# A minibinder against a Mor transcription activator domain

The surface covered by this binder was a largely hydrophobic patch of helices, bordered by loops bearing tyrosines and a histidine. It belonged to a Mor transcription activator domain-containing protein from Paenibacillaceae, possibly one domain of the full protein. All structures and binding outcomes here were computed, not measured.

Target sequence: MELTEELIAEVNCEELPHPYRKMAELIGVAATLELAKHFGGTYEYMPKFDKAIGPARDRIICKEFDGTNYKDLARKYNLSETYIRSLTRPKEEGEQLEIEI

Starting binder, 79 residues: MSPKEIVSIILEYAKKHGLSKKEQARAAAEYMLEIAGGDAVDFFALLMEVQGEMAKQMGFNPKDMDTVLDTGIEKIKAQ

Predicted structure:
């Protein structure tokens, strides 16, 4: 995913995986994501950028969903249409049966 | 300076002074912060470049990496 001002604004520092959360507390989310984009995923300790921003990406997708634009979102974010449909699926009547107490 | 050269210098120092693993991690953080000129962004960039070599040649596990990270942050905040 491209590192954009929209993505930076959507990322919650608390949801960043270790060690990016601690880095962001010191240097900010923007600088942390720049480092993750350039150097992330080179070894197990530093997670890949796309994994680190997954929750924020998914919220952006849900905000951009207009009820029908599954294919456009799948293409834009390089995700499967099946995955987009799972993210944007409204809760069904069976939700009450699926609610775990 | 390459990740291998950096790690080699830290290991040489550790051997000379009989450092424990925790002490080696603290020494690594201090040396990398010196290379970074005290800059936080440059320190993290260097840590990300060197992490693989530290794991491989120094036997650092995630806890040792945490010590490196936390030591660097501690020193930066103290500046």
């Amino acid at each position: 995913m491209e590192l954009t001002e929209e993505l930076i604004a959507e990322v919650n520092c608390e949801e960043l995986p270790h060690p990016y959360r601690k880095m962001a507390e010191l240097i900010g989310v923007a600088a942390t994501l720049e480092l993750a984009k350039h150097f992330g995923g080179t070894y197990e300790y530093m997670p890949k950028f796309d994994k680190a921003i997954g929750p924020a990406r998914d919220r952006i997708i849900c905000k951009e969903f207009d009820g029908t634009n599954y294919k456009d979102l799948a293409r834009k974010y390089n995700l499967s249409e099946t995955y987009i449909r799972s993210l944007t699926r409204p809760k069904e009547e069976g939700e009450q049966l699926e609610i775990e107490i | 300076m390459s990740p291998k050269e950096i790690v080699s210098i830290i290991l040489e120092y550790a051997k000379k002074h009989g450092l424990s693993k925790k002490e080696q991690a603290r020494a690594a953080a201090e040396y990398m912060l010196e290379i970074a000129g005290g800059d936080a962004v440059d320190f993290f960039a260097l840590l990300m470049e060197v992490q693989g070599e530290m794991a491989k040649q120094m036997g650092f596990n995630p806890k040792d990496m945490d010590t490196v990270l936390d030591t660097g942050i501690e020193k930066i905040k103290a500046q």

The binder's helix 3 laid Phe44 against target Met23, Leu26 and Ile27, and Met48 against target Tyr20, Leu35, Phe39 and Met46. On helix 4, Asp66 hydrogen-bonded to target His18 and Tyr45, and Asp70 formed a salt bridge with target Lys22. Each round made one mutation in the baseline, the best binder so far.

## The helical patch and the tyrosine loop

Round 1, leucine in place of Phe44, had essentially no predicted effect on binding, and the baseline stayed. The smaller side chain on helix 3 still met target Met23 and Ile27 but no longer reached Leu26, and binder Ala45 lost touch with target Phe39. An aliphatic group apparently served about as well as a ring against these nonpolar residues.

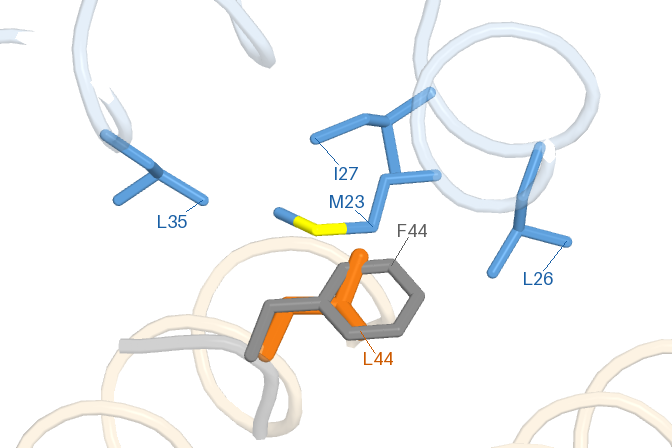
Leucine (orange) in place of binder Phe44 (gray), with target Met23, Leu26, Ile27 and Leu35 in blue. Each close-up shows one of several predicted models, with close polar atoms joined by dashes; a bond that most other predictions lack is treated as absent in the text.

For round 2, leucine in place of Met65, the model expected binding to rise, and this became the baseline. Both side chains rested against target Tyr45 from helix 4, so the contacts did not explain the gain. Leucine is less flexible than methionine and may have paid less to settle against the ring.

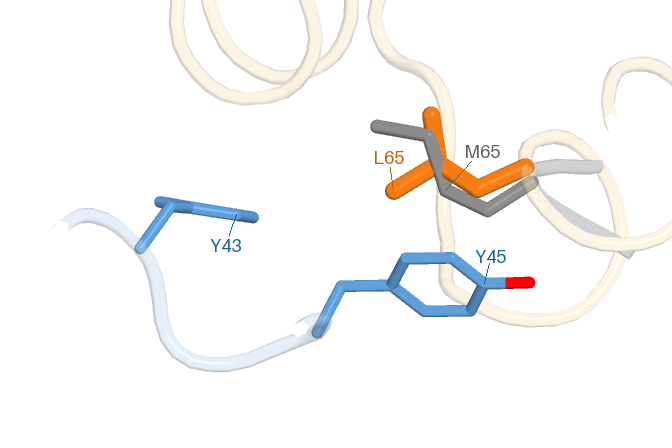
Leucine in place of binder Met65, with target Tyr43 and Tyr45.

In round 3, tryptophan in place of Val41 seemed to hurt predicted binding. Valine, on helix 3, had touched target Ile27; tryptophan also reached Ala31 and Leu35 and hydrogen-bonded to the Ala31 backbone. Binder Phe44 gained target Leu35, while binder Leu47 lost target Met46. The bulky ring may have gained its contacts by shifting the helix.

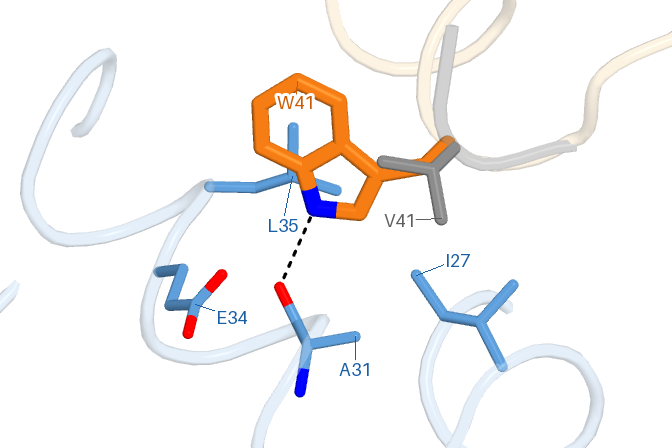
Tryptophan in place of binder Val41, with target Ile27, Ala31, Glu34 and Leu35.

Round 4, valine in place of Gly52: a large predicted regression from the baseline. Glycine had only grazed target Tyr43, and with valine the binder could not be placed reliably. Having no side chain here probably let helix 3 approach the target loop, leaving no room for a branched group.

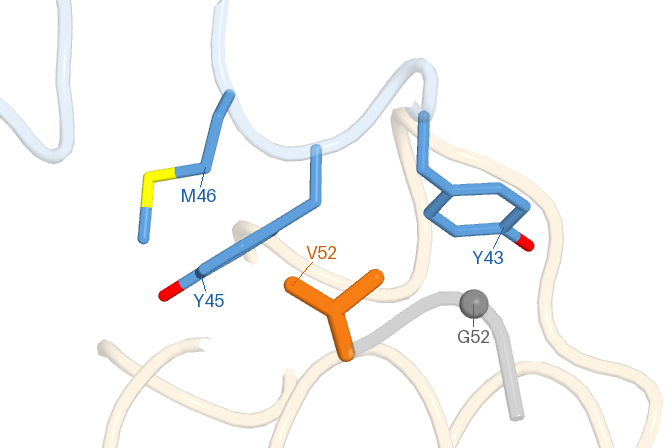
Valine in place of binder Gly52, overlaid on the earlier pose, with target Tyr43, Tyr45 and Met46.

Round 5, lysine in place of Ala45, was computed to be unfavorable. Lysine kept alanine's contact with target Phe39 and added Leu35, and binder Gln51 hydrogen-bonded to target Thr42. However, binder Leu47, Met48 and Ala55 lost target Met46, Tyr20 and Tyr43, respectively. A long, charged side chain among hydrophobic neighbors plausibly unsettled helix 3.

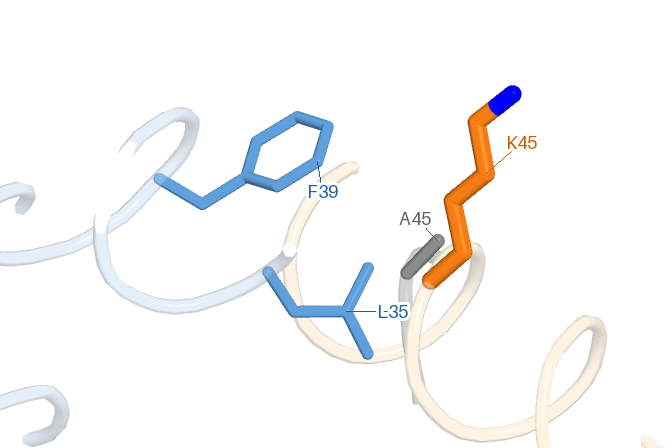
Lysine in place of binder Ala45, with target Leu35 and Phe39.

For round 6, histidine in place of Phe44, the model expected binding to fall sharply. Phenylalanine had covered target Met23, Leu26 and Ile27, whereas the variant yielded no dependable arrangement of the complex. Since leucine had been tolerated, this site appeared to need hydrophobicity more than aromaticity, and histidine's polar ring was probably costly to bury.

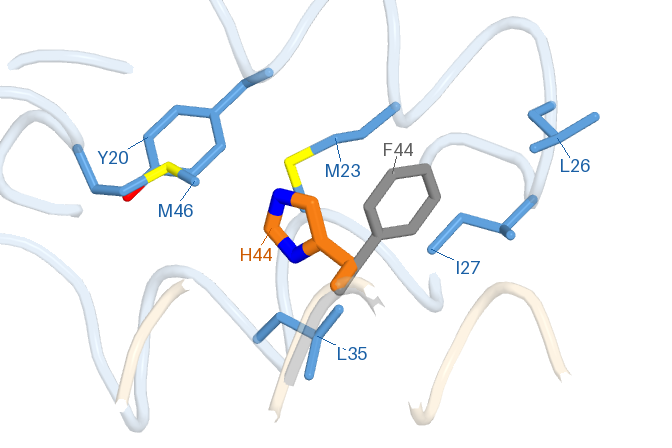
Histidine in place of binder Phe44, overlaid on the earlier pose, with target residues including Met23, Leu26 and Ile27.

## The flanks around target His18 and Leu26

In round 7, tryptophan in place of Asp66 seemed to hurt predicted binding badly. The ring lay against target His18, Pro19 and Tyr45, but aspartate's hydrogen bonds to His18 and Tyr45 were gone. Helix 4 gained other contacts while helix 3 lost some with target Tyr20, Phe39 and Met46. Added bulk apparently could not replace well-placed polar bonds.

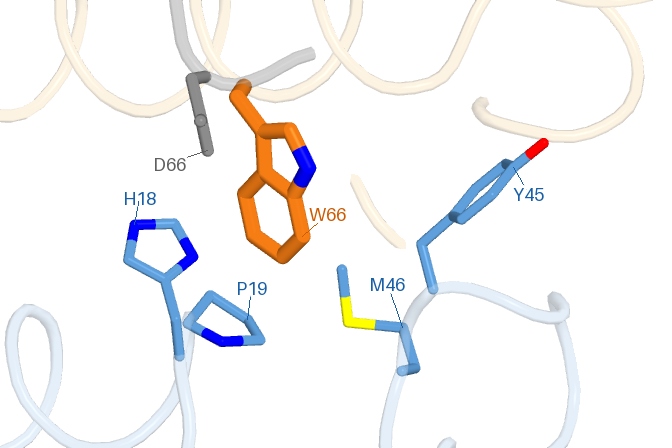
Tryptophan in place of binder Asp66, with target His18, Pro19, Tyr45 and Met46.

Round 8, valine in place of Lys77, came out unfavorable in the prediction. Near the end of helix 4, lysine had leaned on target Leu26, which valine scarcely reached. Lysine's long hydrocarbon stem can serve as a nonpolar surface, so length may have mattered more here than overall hydrophobicity.

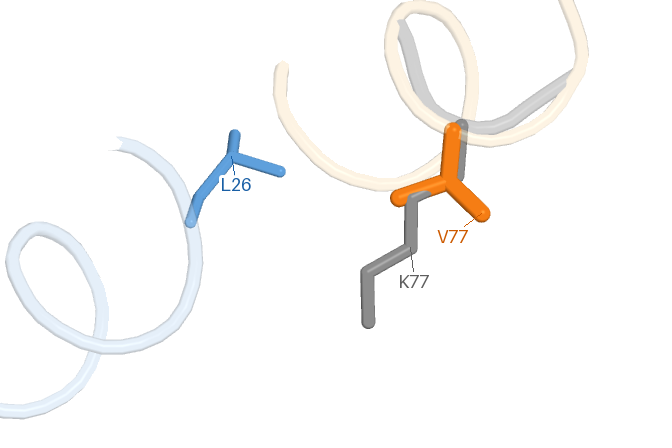
Valine in place of binder Lys77, with target Leu26.

Round 9, glutamate in place of Ala40: a steep predicted drop from the baseline. In that baseline the alanine, on helix 3, only brushed target Leu26 and Ile27. The variant had no trustworthy placement to inspect, but a larger, charged group would likely have fitted poorly beside those aliphatic side chains.

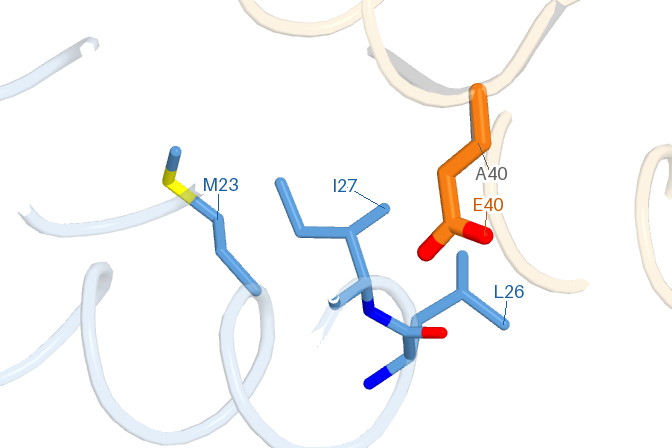
Glutamate in place of binder Ala40, overlaid on the earlier pose, with target Met23, Leu26 and Ile27.

For round 10, valine in place of Leu69, binding was expected to fall a long way. From helix 4, leucine had lightly touched target His18, Pro19, Lys22, Met23 and Tyr45. Valine settled against Tyr45 alone, and binder Asp66 lost its packing against that ring, although binder Gln51 gained a hydrogen bond to target Thr42. Leucine may have filled a hollow that the shorter, less helix-friendly valine could not.

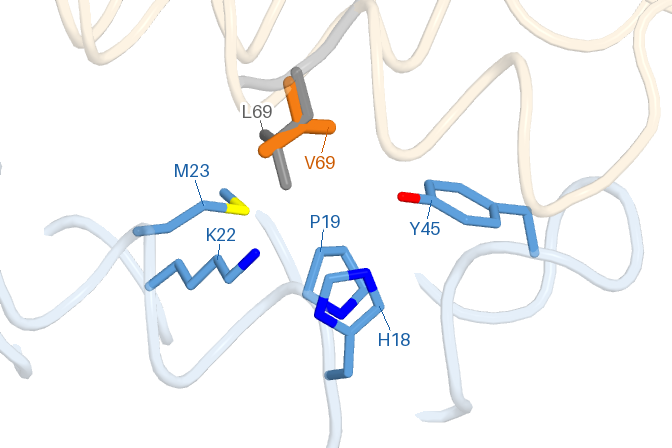
Valine in place of binder Leu69, with target His18, Pro19, Lys22, Met23 and Tyr45.

In round 11, asparagine in place of Asp66 appeared to weaken modelled binding. The amide kept the hydrogen bond to target His18 but lost both bonding and packing with Tyr45. Other contacts shifted, with binder Leu47 and Gln51 no longer resting on target Met46. Together with round 7, this suggested that the site preferred the carboxylate itself, even over a neutral group of similar shape.

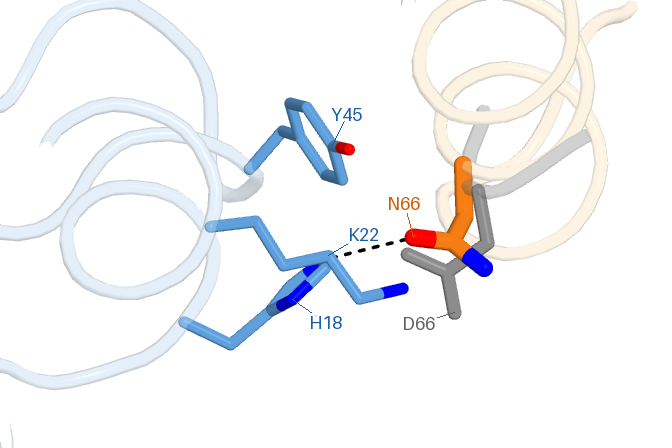
Asparagine in place of binder Asp66, with target His18, Lys22 and Tyr45.

Round 12, methionine in place of Ala40: a major computed regression from the baseline. Methionine pressed against target Leu26 and Ile27, which alanine had only skimmed. Despite some gains on helix 4, binder Phe44 and Ile76 lost target Leu26, and binder Ala45 lost target Phe39. As charged and nonpolar replacements had both fared badly, size was the likelier shared problem.

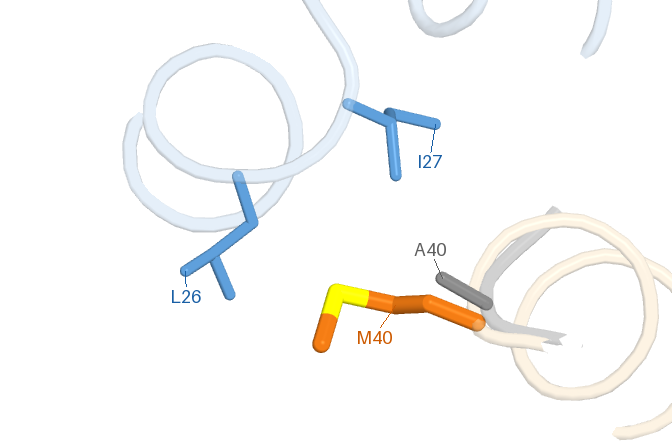
Methionine in place of binder Ala40, with target Leu26 and Ile27.

## Around target Phe39 and the adjoining loop

Round 13, glycine in place of Leu65, was predicted to be unfavorable. Leucine had rested on target Tyr45, whereas glycine made no lasting contact. Binder Pro62 now met that tyrosine, but binder Asp66 lost its hydrogen bond to it. Removing the side chain probably left the ring less supported and may have loosened helix 4.

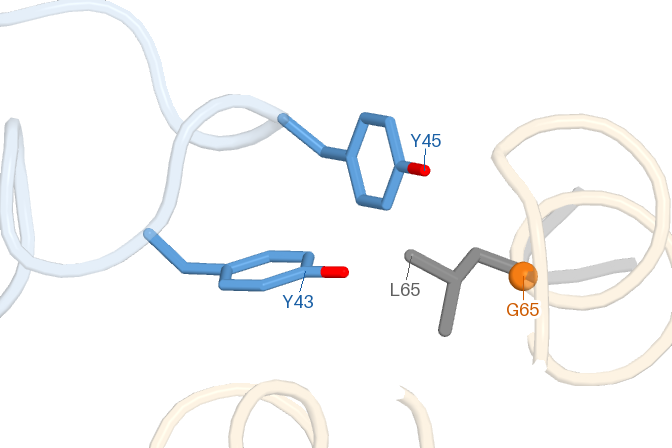
Glycine in place of binder Leu65, with target Tyr43 and Tyr45.

For round 14, glutamine in place of Glu49, the model expected stronger binding, and the mutation joined Leu65 in the baseline. Both residues lay against target Phe39 from helix 3, and a neutral amide plausibly suited that ring better than a negative charge. Binder Gln51 also regained its starting hydrogen bond to target Thr42, though that bond had returned in unfavorable rounds too.

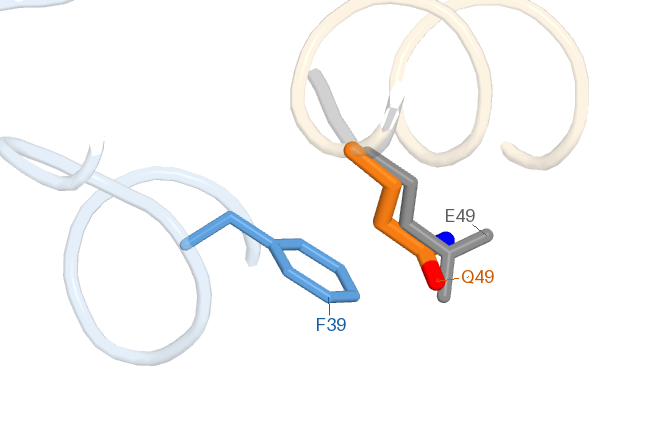
Glutamine in place of binder Glu49, with target Phe39.

In round 15, alanine in place of Leu69 seemed to do severe harm to predicted binding. Leucine had sat loosely among target His18, Pro19, Lys22, Met23 and Tyr45; with alanine, the model could not dock the binder convincingly. Alanine favors helices, so lost reach and volume explained this result and round 10 better than helix stability did.

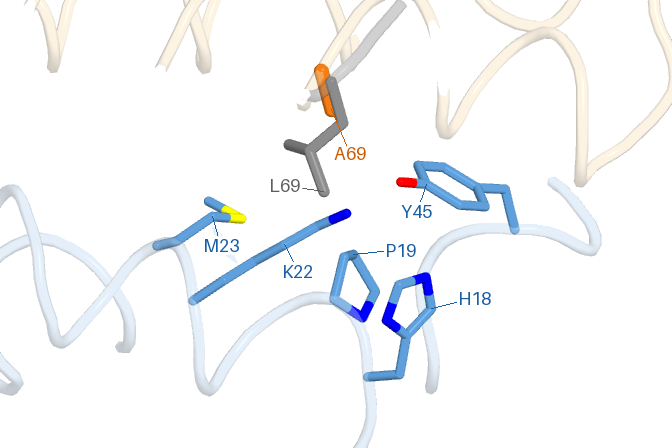
Alanine in place of binder Leu69, overlaid on the earlier pose, with target His18, Pro19, Lys22, Met23 and Tyr45.

Round 16, serine in place of Gln51: a predicted improvement on the baseline, and it was kept. Glutamine had hydrogen-bonded to target Thr42 and the Met46 backbone and lain against Tyr43 and Met46. Serine only brushed those last two, while the backbone of binder Met48 gained a hydrogen bond to target Thr42. The smaller side chain may have let helix 3 sit closer to the loop.

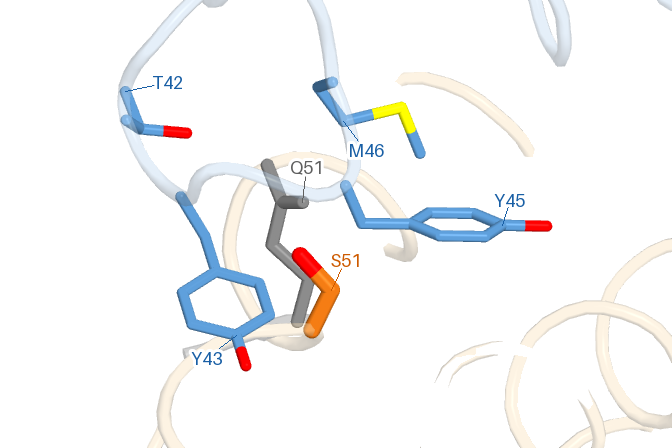
Serine in place of binder Gln51, with target Thr42, Tyr43, Tyr45 and Met46.

## The whole interface

The best design carried leucine in place of Met65, glutamine in place of Glu49 and serine in place of Gln51. It was predicted to bind far better than the start, and its interface was modelled with confidence.

Final binder: MSPKEIVSIILEYAKKHGLSKKEQARAAAEYMLEIAGGDAVDFFALLMQVSGEMAKQMGFNPKDLDTVLDTGIEKIKAQ

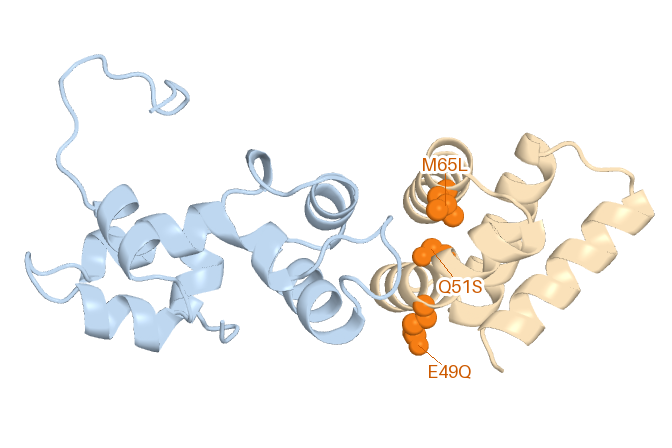
The final complex, with the target pale blue, the binder pale orange and the changed side chains as orange spheres.

The predictions favored a hydrophobic face on helix 3, with binder Phe44 over target Met23, Leu26 and Ile27, and binder Met48, never varied, among target Tyr20, Leu35, Phe39 and Met46. Binder position 44 accepted leucine but not polar histidine. Around that core, small residues did best: Ala40, Val41, Ala45, Ser51 and Gly52. Beside target Phe39, neutral glutamine was preferred to glutamate at binder position 49.

On helix 4, the predictions favored Leu65 against target Tyr43 and Tyr45, Asp66 bonded to target His18 and Tyr45, a full-sized leucine at position 69, and the long Lys77 reaching target Leu26. Binder Ile73 and Ile76 also covered that leucine, and binder Asp70 paired with target Lys22, though these went untested. The changes to avoid, by these predictions, were adding bulk where helix 3 ran close to the target, putting charge against the hydrophobic patch, replacing the binder's Asp66 carboxylate, and shortening the side chains at positions 65, 69 and 77.